Nanobody substitutions against a bacterial four-helix bundle protein

The site on this bacterial four-helix bundle protein posed a mixed chemical problem. Leucine, valine and tyrosine side chains surrounded a glycine on one helix, with charged residues and a loop nearby, so a binder had to cover nonpolar surface while accommodating a polar rim.

Target: MAGFKSFEDLQCWKKARKLRVFVSKQLIAKFPDNEKYNLTSQIRNSSRSVGNNIAEGFGRFHYQENIQFCRIGRGSLFETLDHGITASDEGYINDDILIELRIHHDKTLLVLNGYIKYLNEQKNT

Starting nanobody: QLQLVESGGGLVQAGGSMRLSCAASRNIRFYEMGWHRQAPGKQRELVAKILFGVPEYADSVKGRFTISRDNTKNTVYLQMNSLKVEDTAVYYCAALFFIVDQSYWGQGTQVTVSS

In silico complex, binder last:
Amino acid sequence: MAGFKSFEDLQCWKKARKLRVFVSKQLIAKFPDNEKYNLTSQIRNSSRSVGNNIAEGFGRFHYQENIQFCRIGRGSLFETLDHGITASDEGYINDDILIELRIHHDKTLLVLNGYIKYLNEQKNT
Amino acid sequence: QLQLVESGGGLVQAGGSMRLSCAASRNIRFYEMGWHRQAPGKQRELVAKILFGVPEYADSVKGRFTISRDNTKNTVYLQMNSLKVEDTAVYYCAALFFIVDQSYWGQGTQVTVSS
């Protein structure tokens, strides 16, 4: 990919990184200890999966493989939001924290969808 | 190299309206397009930006300014209404290749709002 030296240059990966840091540093700190192996583990894993799949797709030879991994990452992005909504339903986080998670979700989704669209166009040329 | 050329600036009375245009030398489909401004003695600040039809605005211009783009003409617009003297600045068009951090800037166009 001309002009790209690493997946670290990708805007969608940078947004996914900000999301997983937010989850790790701010969000799960609010969860009770009895969720350590349940909701806490689930959202930690799903939030990390977003960036992991973007990076793995970047390392693939075929554009279609890259797109497939990006779509898996997009699924993990929605899973992360669902876990955050669950945390709100349980009363672990307030509305302000959930709004912040939604902002991370929306910004990441916009750029990830744009990247998938870009890859589809490159595949066809 | 993406080249950006602003036009439409000039002198306008407070309360008036003005439309800035930014013509790009090639396809801007995969770019976040934006307008920044720099008043004398001030740092350059974001005014508005748009990615895939989703705009964002500085608080100081919300409700008065509208950014739009026409990808078929490779052109970005800033409609400025209810202009204030404090809107006086050089306005710069910017493009960020949204896949990676690579940005391009125009030469700027002067907007002067007189009371």
């Amino acid at each position: 990919m001309a002009g790209f030296k690493s997946f670290e240059d990708l805007q969608c990966w940078k947004k996914a990184r900000k999301l997983r840091v937010f989850v790790s540093k701010q969000l799960i700190a609010k969860f009770p200890d009895n969720e350590k192996y349940n909701l806490t583990s689930q959202i930690r894993n799903s939030s990390r999966s977003v960036g992991n799949n973007i990076a793995e797709g970047f390392g693939r030879f075929h554009y279609q493989e890259n797109i497939q991994f990006c779509r898996i990452g997009r699924g993990s992005l929605f899973e992360t939001l669902d876990h955050g909504i669950t945390a709100s339903d349980e009363g672990y986080i307030n509305d302000d924290i959930l709004i912040e998670l939604r902002i991370h979700h929306d910004k990441t989704l916009l750029v990830l969808n744009g990247y998938i669209k870009y890859l589809n166009e490159q595949k066809n040329t | 190299q993406l080249q950006l050329v602003e036009s439409g600036g000039g002198l306008v009375q407070a309360g008036g309206s003005m439309r800035l245009s930014c013509a790009a030398s090639r396809n801007i489909r995969f770019y976040e397009m934006g307008w920044h401004r720099q008043a004398p003695g001030k740092q350059r600040e974001l005014v508005a930006k748009i990615l895939f039809g989703v705009p964002e605005y500085a608080d100081s211009v919300k409700g008065r300014f509208t950014i739009s783009r026409d990808n078929t003409k490779n052109t970005v617009y800033l409609q400025m209404n209810s202009l204030k003297v404090e809107d006086t600045a050089v306005y710069y068009c910017a493009a960020l290749f949204f896949i990676v951090d690579q940005s391009y800037w125009g030469q700027g166009t002067q907007v002067t709002v007189s009371s």

All structures were computed, and every binding outcome came from a prediction rather than a measurement. Numbering is sequential along each chain and follows no antibody scheme.

In the starting model, the binder's CDR1 lay against target Lys117, Tyr118 and Glu121, and CDR2 covered target Leu110 and Gly114. CDR3 reached from that helix to the target's N-terminal region. Each mutant was compared with the parent sequence, the best design up to that point.

1. The binder bearing Val100Ile in CDR3 was predicted to bind about as well as the parent sequence, which was kept. Valine had packed against target Phe4, Asp9 and Leu10. Isoleucine retained the first two, so its extra carbon bought no new partner.

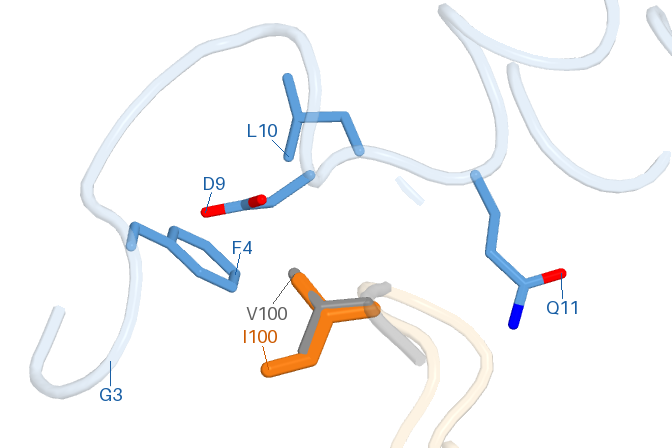
Binder Val100Ile beside target Phe4, Asp9 and Leu10, with the old side chain gray, the new one orange and target residues blue. In every panel, a dashed line is a polar contact in that particular model; the text goes by what most predictions agree on, which may be fewer bonds.

2. With Phe97Ile in CDR3, the modelled association seemed to deteriorate. The phenyl ring had touched target Phe4 and Tyr118, whereas isoleucine could not be placed reliably. A shorter, branched side chain probably could not span the two aromatics.

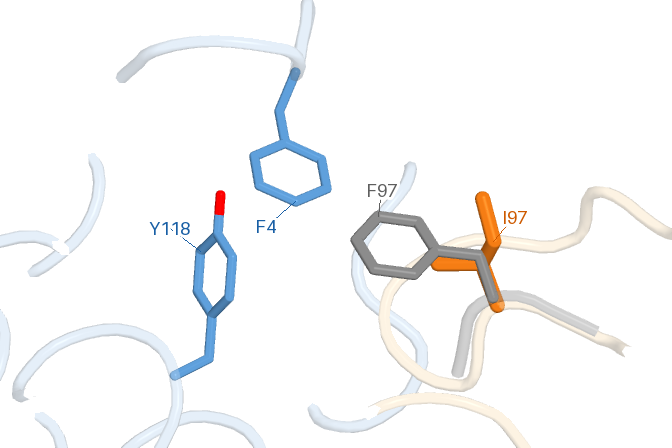
Binder Phe97Ile with target Phe4 and Tyr118.

3. Swapping in Phe98Met in CDR3 gave a far stronger predicted binder, which became the parent sequence. Both side chains rested on target Val111 and Gly114, so the contacts alone did not explain the gain. Glycine leaves a shallow hollow on a helix, and flexible methionine may have fitted it better than a rigid ring.

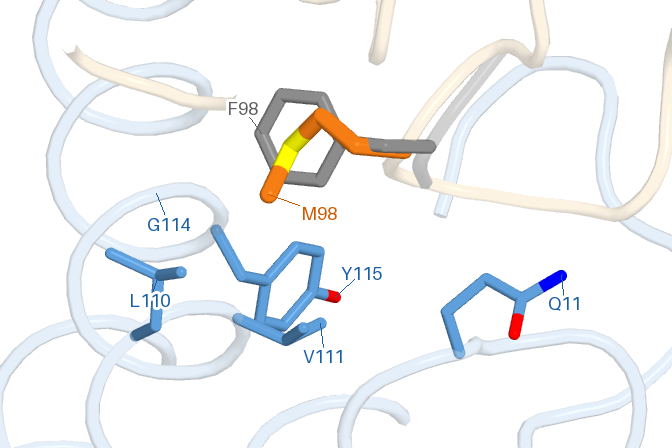
Binder Phe98Met with target Val111, Gly114 and Tyr115.

4. The Val100Thr mutant was expected to stick less well than the parent sequence. Threonine kept target Phe4 and Asp9 and gained a backbone hydrogen bond to Gln11, but lost Leu10. Since threonine has nearly the shape of valine, the likely cost was a hydroxyl where a methyl had packed.

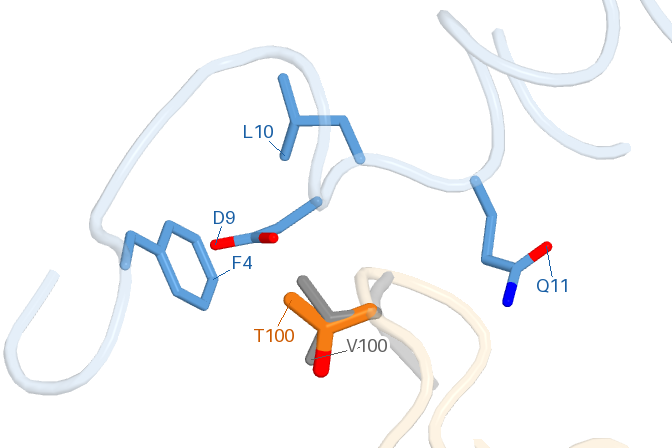
Binder Val100Thr with target Phe4, Asp9, Leu10 and Gln11.

5. With Arg29Ala + Phe97Tyr, the computed association weakened. In CDR1, alanine gave up the salt bridge to target Glu121 and found no stable partner. Tyrosine only grazed target Gln11 and Tyr118, where phenylalanine had sat against Phe4 and Tyr118. Either loss could have been responsible.

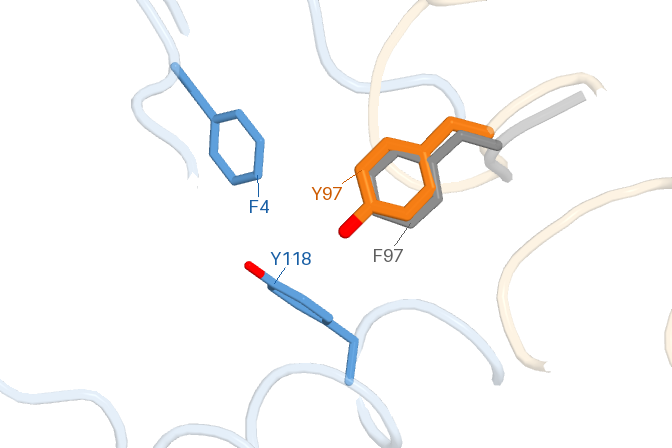
Binder Phe97Tyr with target Phe4 and Tyr118.

6. Introducing Phe52Leu + Val100Met left a weaker predicted binder. In CDR2, leucine held target Leu110 but no longer reached Gly114, while the new methionine kept target Phe4 and Asp9 without Leu10. Binder Met98 also came off target Val111, suggesting that the disturbance spread beyond the substituted positions.

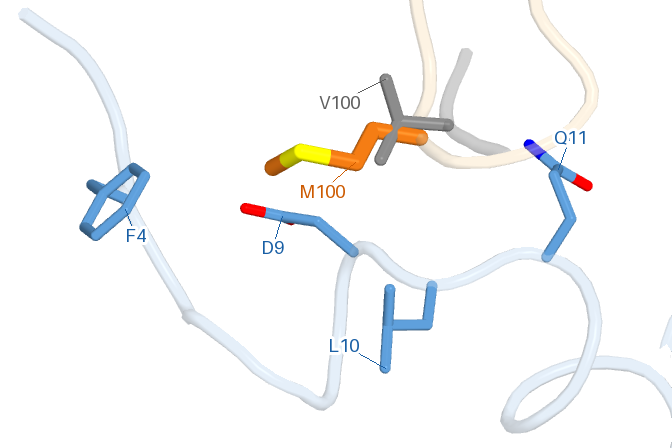
Binder Val100Met with target Phe4, Asp9 and Leu10.

7. The binder bearing Val100Ile, now alongside Met98, was predicted to stick about as well as the parent sequence and was not carried forward. Isoleucine retained target Asp9 and Leu10 but lost Phe4, and binder Asp101 lost its hydrogen bond to target Gln11. This edge apparently tolerated small rearrangements.

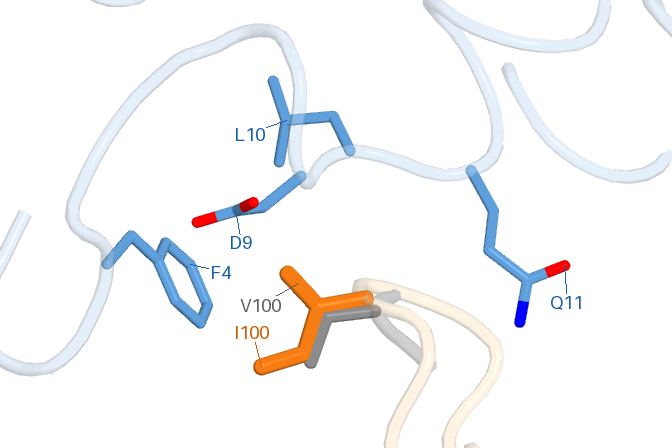
Binder Val100Ile with target Phe4, Asp9, Leu10 and Gln11.

8. With Phe30Arg in CDR1, the modelled association deteriorated sharply. Phenylalanine had lain against target Lys117, Tyr118 and Glu121, and arginine had no dependable placement. Lysine and glutamate have nonpolar stems on which a ring can rest; arginine probably sacrificed that packing and may have been repelled by the lysine.

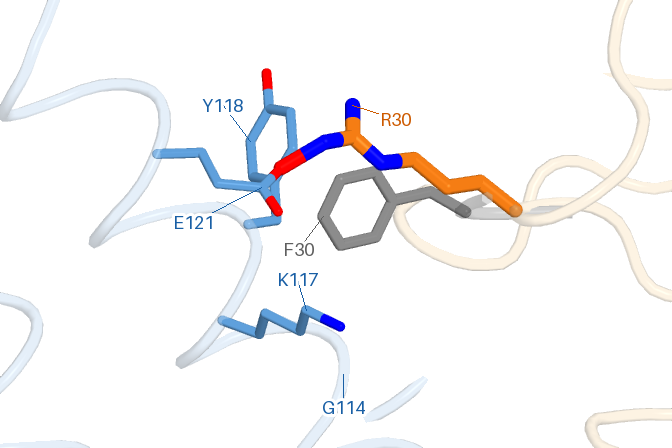
Binder Phe30Arg with target Lys117, Tyr118 and Glu121.

9. Swapping in Phe52His lowered the predicted affinity. Histidine kept target Leu110 but lost Gly114, while binder Val54 and Met98 lost target Leu110 and Val111, respectively. The resemblance to mutant 6 suggested that a full-sized nonpolar ring here also supported the neighbouring packing.

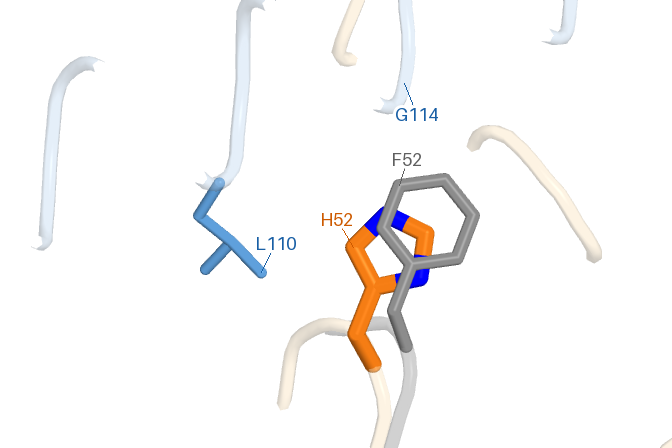
Binder Phe52His with target Leu110 and Gly114.

10. The Met98Tyr + Val100Ile mutant was computed to bind far worse than the parent sequence. Neither new residue could be located with confidence. Because Val100Ile alone had been neutral, suspicion fell on the tyrosine, which returned a rigid ring to the position facing target Val111 and Gly114.

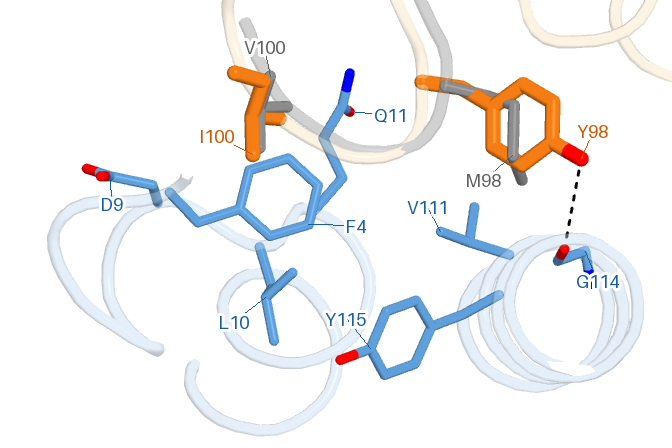
Binder Met98Tyr + Val100Ile with target Phe4, Asp9, Leu10, Val111 and Gly114.

11. With Asp101Thr in CDR3, the predicted association declined. Aspartate had made a hydrogen bond to target Gln11 and a salt bridge with Lys14. Threonine hydrogen-bonded to both and paired its backbone with that of target Asp9. However, binder Ile99 and Val100 both lost target Phe4, and the valine also lost target Leu10, so the new bonds apparently did not repay what was given up.

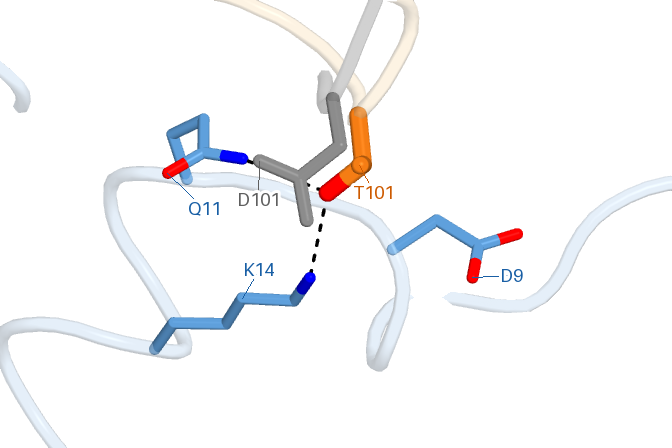
Binder Asp101Thr with target Asp9, Gln11 and Lys14.

12. Introducing Phe30Tyr + Phe97Ile produced a much weaker predicted binder. Both original rings had touched target Tyr118, and the model was unsure of both replacements. Phe97Ile had already been unfavourable alone; the added hydroxyl at binder position 30 may have compounded that, but was not tested separately.

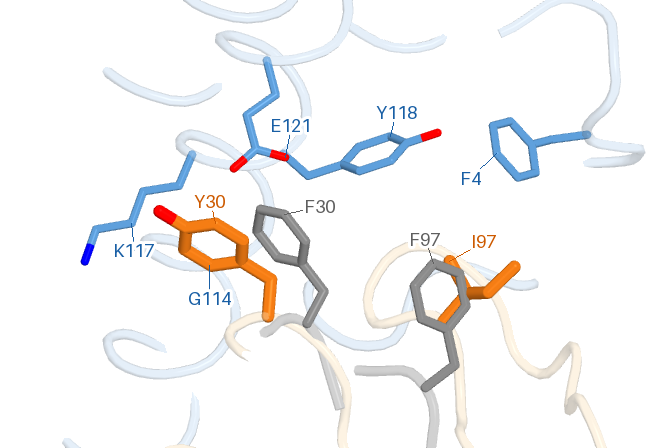
Binder Phe30Tyr + Phe97Ile with target Phe4, Lys117, Tyr118 and Glu121.

13. The binder bearing Phe30Asp + Ile99Leu was expected to stick far less well than the parent sequence, and neither side chain had a trustworthy position. Aspartate replaced the CDR1 ring with a short, charged group that is costly to bury. In CDR3, isoleucine had contacted target Phe4, Tyr115 and Tyr118 and made a main-chain hydrogen bond with Gln11. Leucine's different branching may have upset this, though the two effects could not be separated.

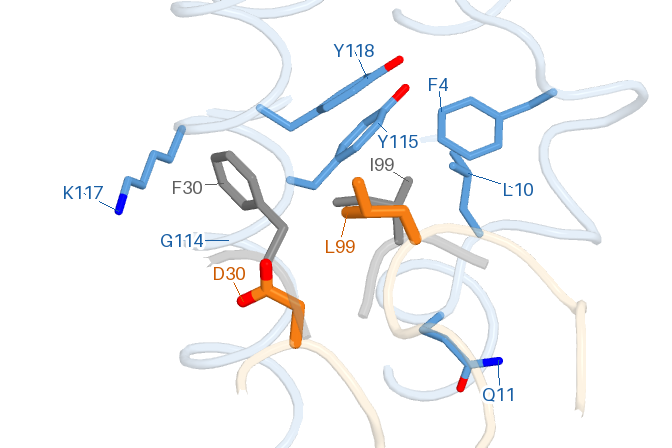
Binder Phe30Asp + Ile99Leu with target Phe4, Gln11, Tyr115, Lys117 and Tyr118.

14. With Glu56Met + Phe97Ile, the computed association fell steeply, and both placements were uncertain. The ring spanning target Phe4 and Tyr118 was again missing. The CDR2 glutamate had only brushed target Lys107, so its contacts did not explain why the drop exceeded that of Phe97Ile alone.

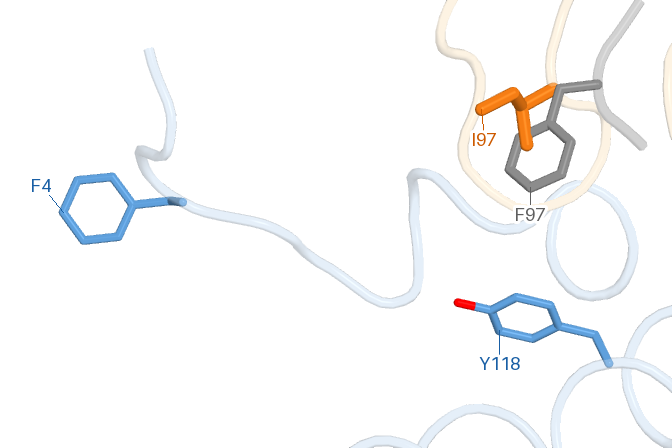
Binder Phe97Ile beside target Phe4 and Tyr118.

15. Swapping in Arg29Glu + Gln102Glu gave a stronger predicted binder, and both were carried forward. Binder position 29 traded a salt bridge with target Glu121 for one with Lys117, although it now lay near the like charge of Glu121. Position 102 in CDR3 made no persistent contact before or after. The new pairing or the more negative overall charge might have helped, but neither substitution was tested alone.

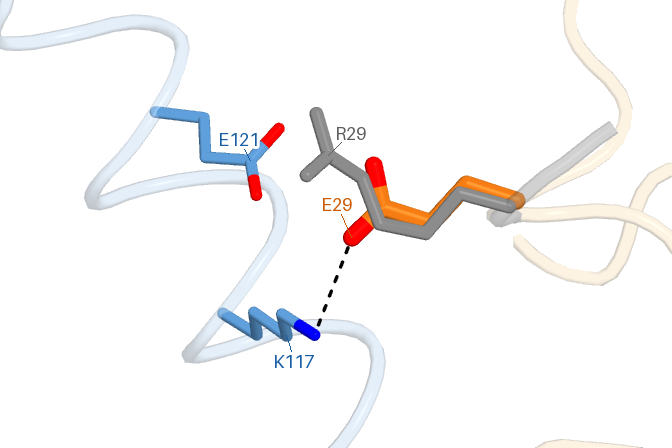
Binder Arg29Glu with target Lys117 and Glu121.

16. The binder bearing Leu96Glu + Asp101Gly in CDR3 was predicted to stick better than the parent sequence and replaced it. Leucine had lacked a stable partner, whereas glutamate hydrogen-bonded to target Gln11. Glycine merely skimmed that glutamine, giving up aspartate's bonds to it and to target Lys14, and binder Val100 lost target Leu10. The relocated carboxylate or a more flexible loop may have outweighed these losses.

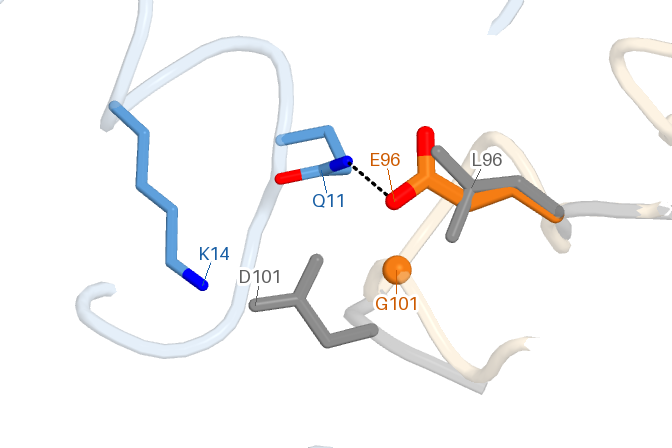
Binder Leu96Glu + Asp101Gly with target Gln11 and Lys14.

17. With Val100Tyr, the modelled association seemed to improve, and this mutant became the parent sequence. Valine had touched target Phe4 and Asp9; tyrosine lay across Lys5, Asp9 and Leu10. Binder Glu102 gained a salt bridge with target Lys5, while binder Glu96 lost its hydrogen bond to target Gln11. A broad ring with a polar tip plausibly suited this partly charged surface.

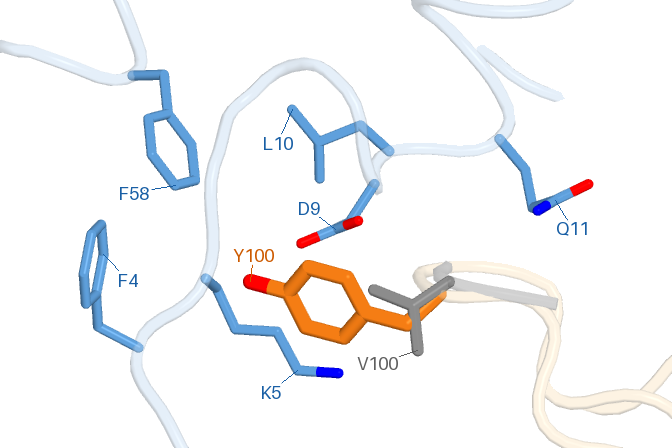
Binder Val100Tyr with target Phe4, Lys5, Asp9 and Leu10.

18. Introducing Glu96Ser + Tyr100Ile left a weaker predicted binder, so the parent sequence stood. Serine lost glutamate's glancing contact with target Gln11. Isoleucine settled on target Phe4 and Asp9, giving up Lys5 and Leu10. Removing the ring seemed the likelier cause, since this reversed the packing change of mutant 17, though serine may have contributed.

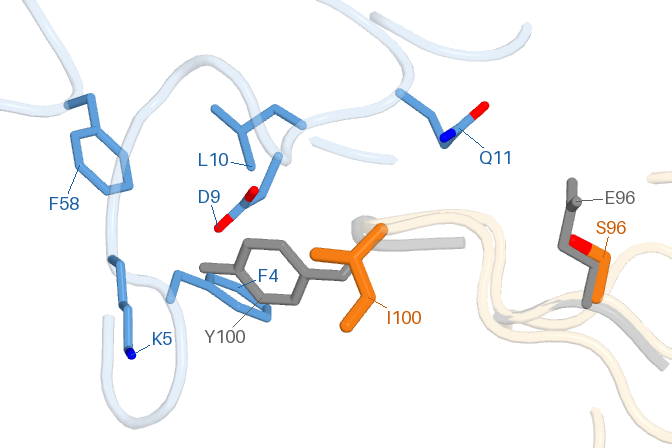
Binder Glu96Ser + Tyr100Ile with target Phe4, Lys5, Asp9, Leu10 and Gln11.

The best design was mutant 17, carrying Arg29Glu + Leu96Glu + Phe98Met + Val100Tyr + Asp101Gly + Gln102Glu. Its interface was modelled with confidence, and it was predicted to bind far better than the starting nanobody.

Final nanobody: QLQLVESGGGLVQAGGSMRLSCAASRNIEFYEMGWHRQAPGKQRELVAKILFGVPEYADSVKGRFTISRDNTKNTVYLQMNSLKVEDTAVYYCAAEFMIYGESYWGQGTQVTVSS

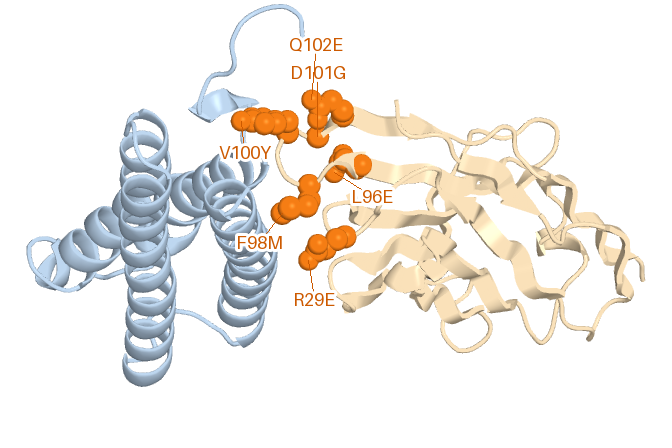
The final complex, with the target pale blue, the binder pale orange and side chains that differ from the start as orange spheres.

Overall, the predictions favored a nonpolar core over the target helix: binder Phe30, Phe97 and Ile99 around target Tyr118, and binder Leu51, Phe52 and Val54 on target Leu110. They preferred flexible methionine at binder position 98, over target Val111 and Gly114, and a broad tyrosine at binder position 100, over target Lys5, Asp9 and Leu10. At the rim they favored binder Glu29 and Glu102, facing target Lys117 and Lys5, and binder Glu96 with Gly101, although these gains were seen only in pairs.

On the binder, the predictions argued against a ring at 98, charge at 30, smaller or more polar replacements for the rings at 52 and 97, and threonine at 100 or 101, where extra hydrogen bonding came with lost packing.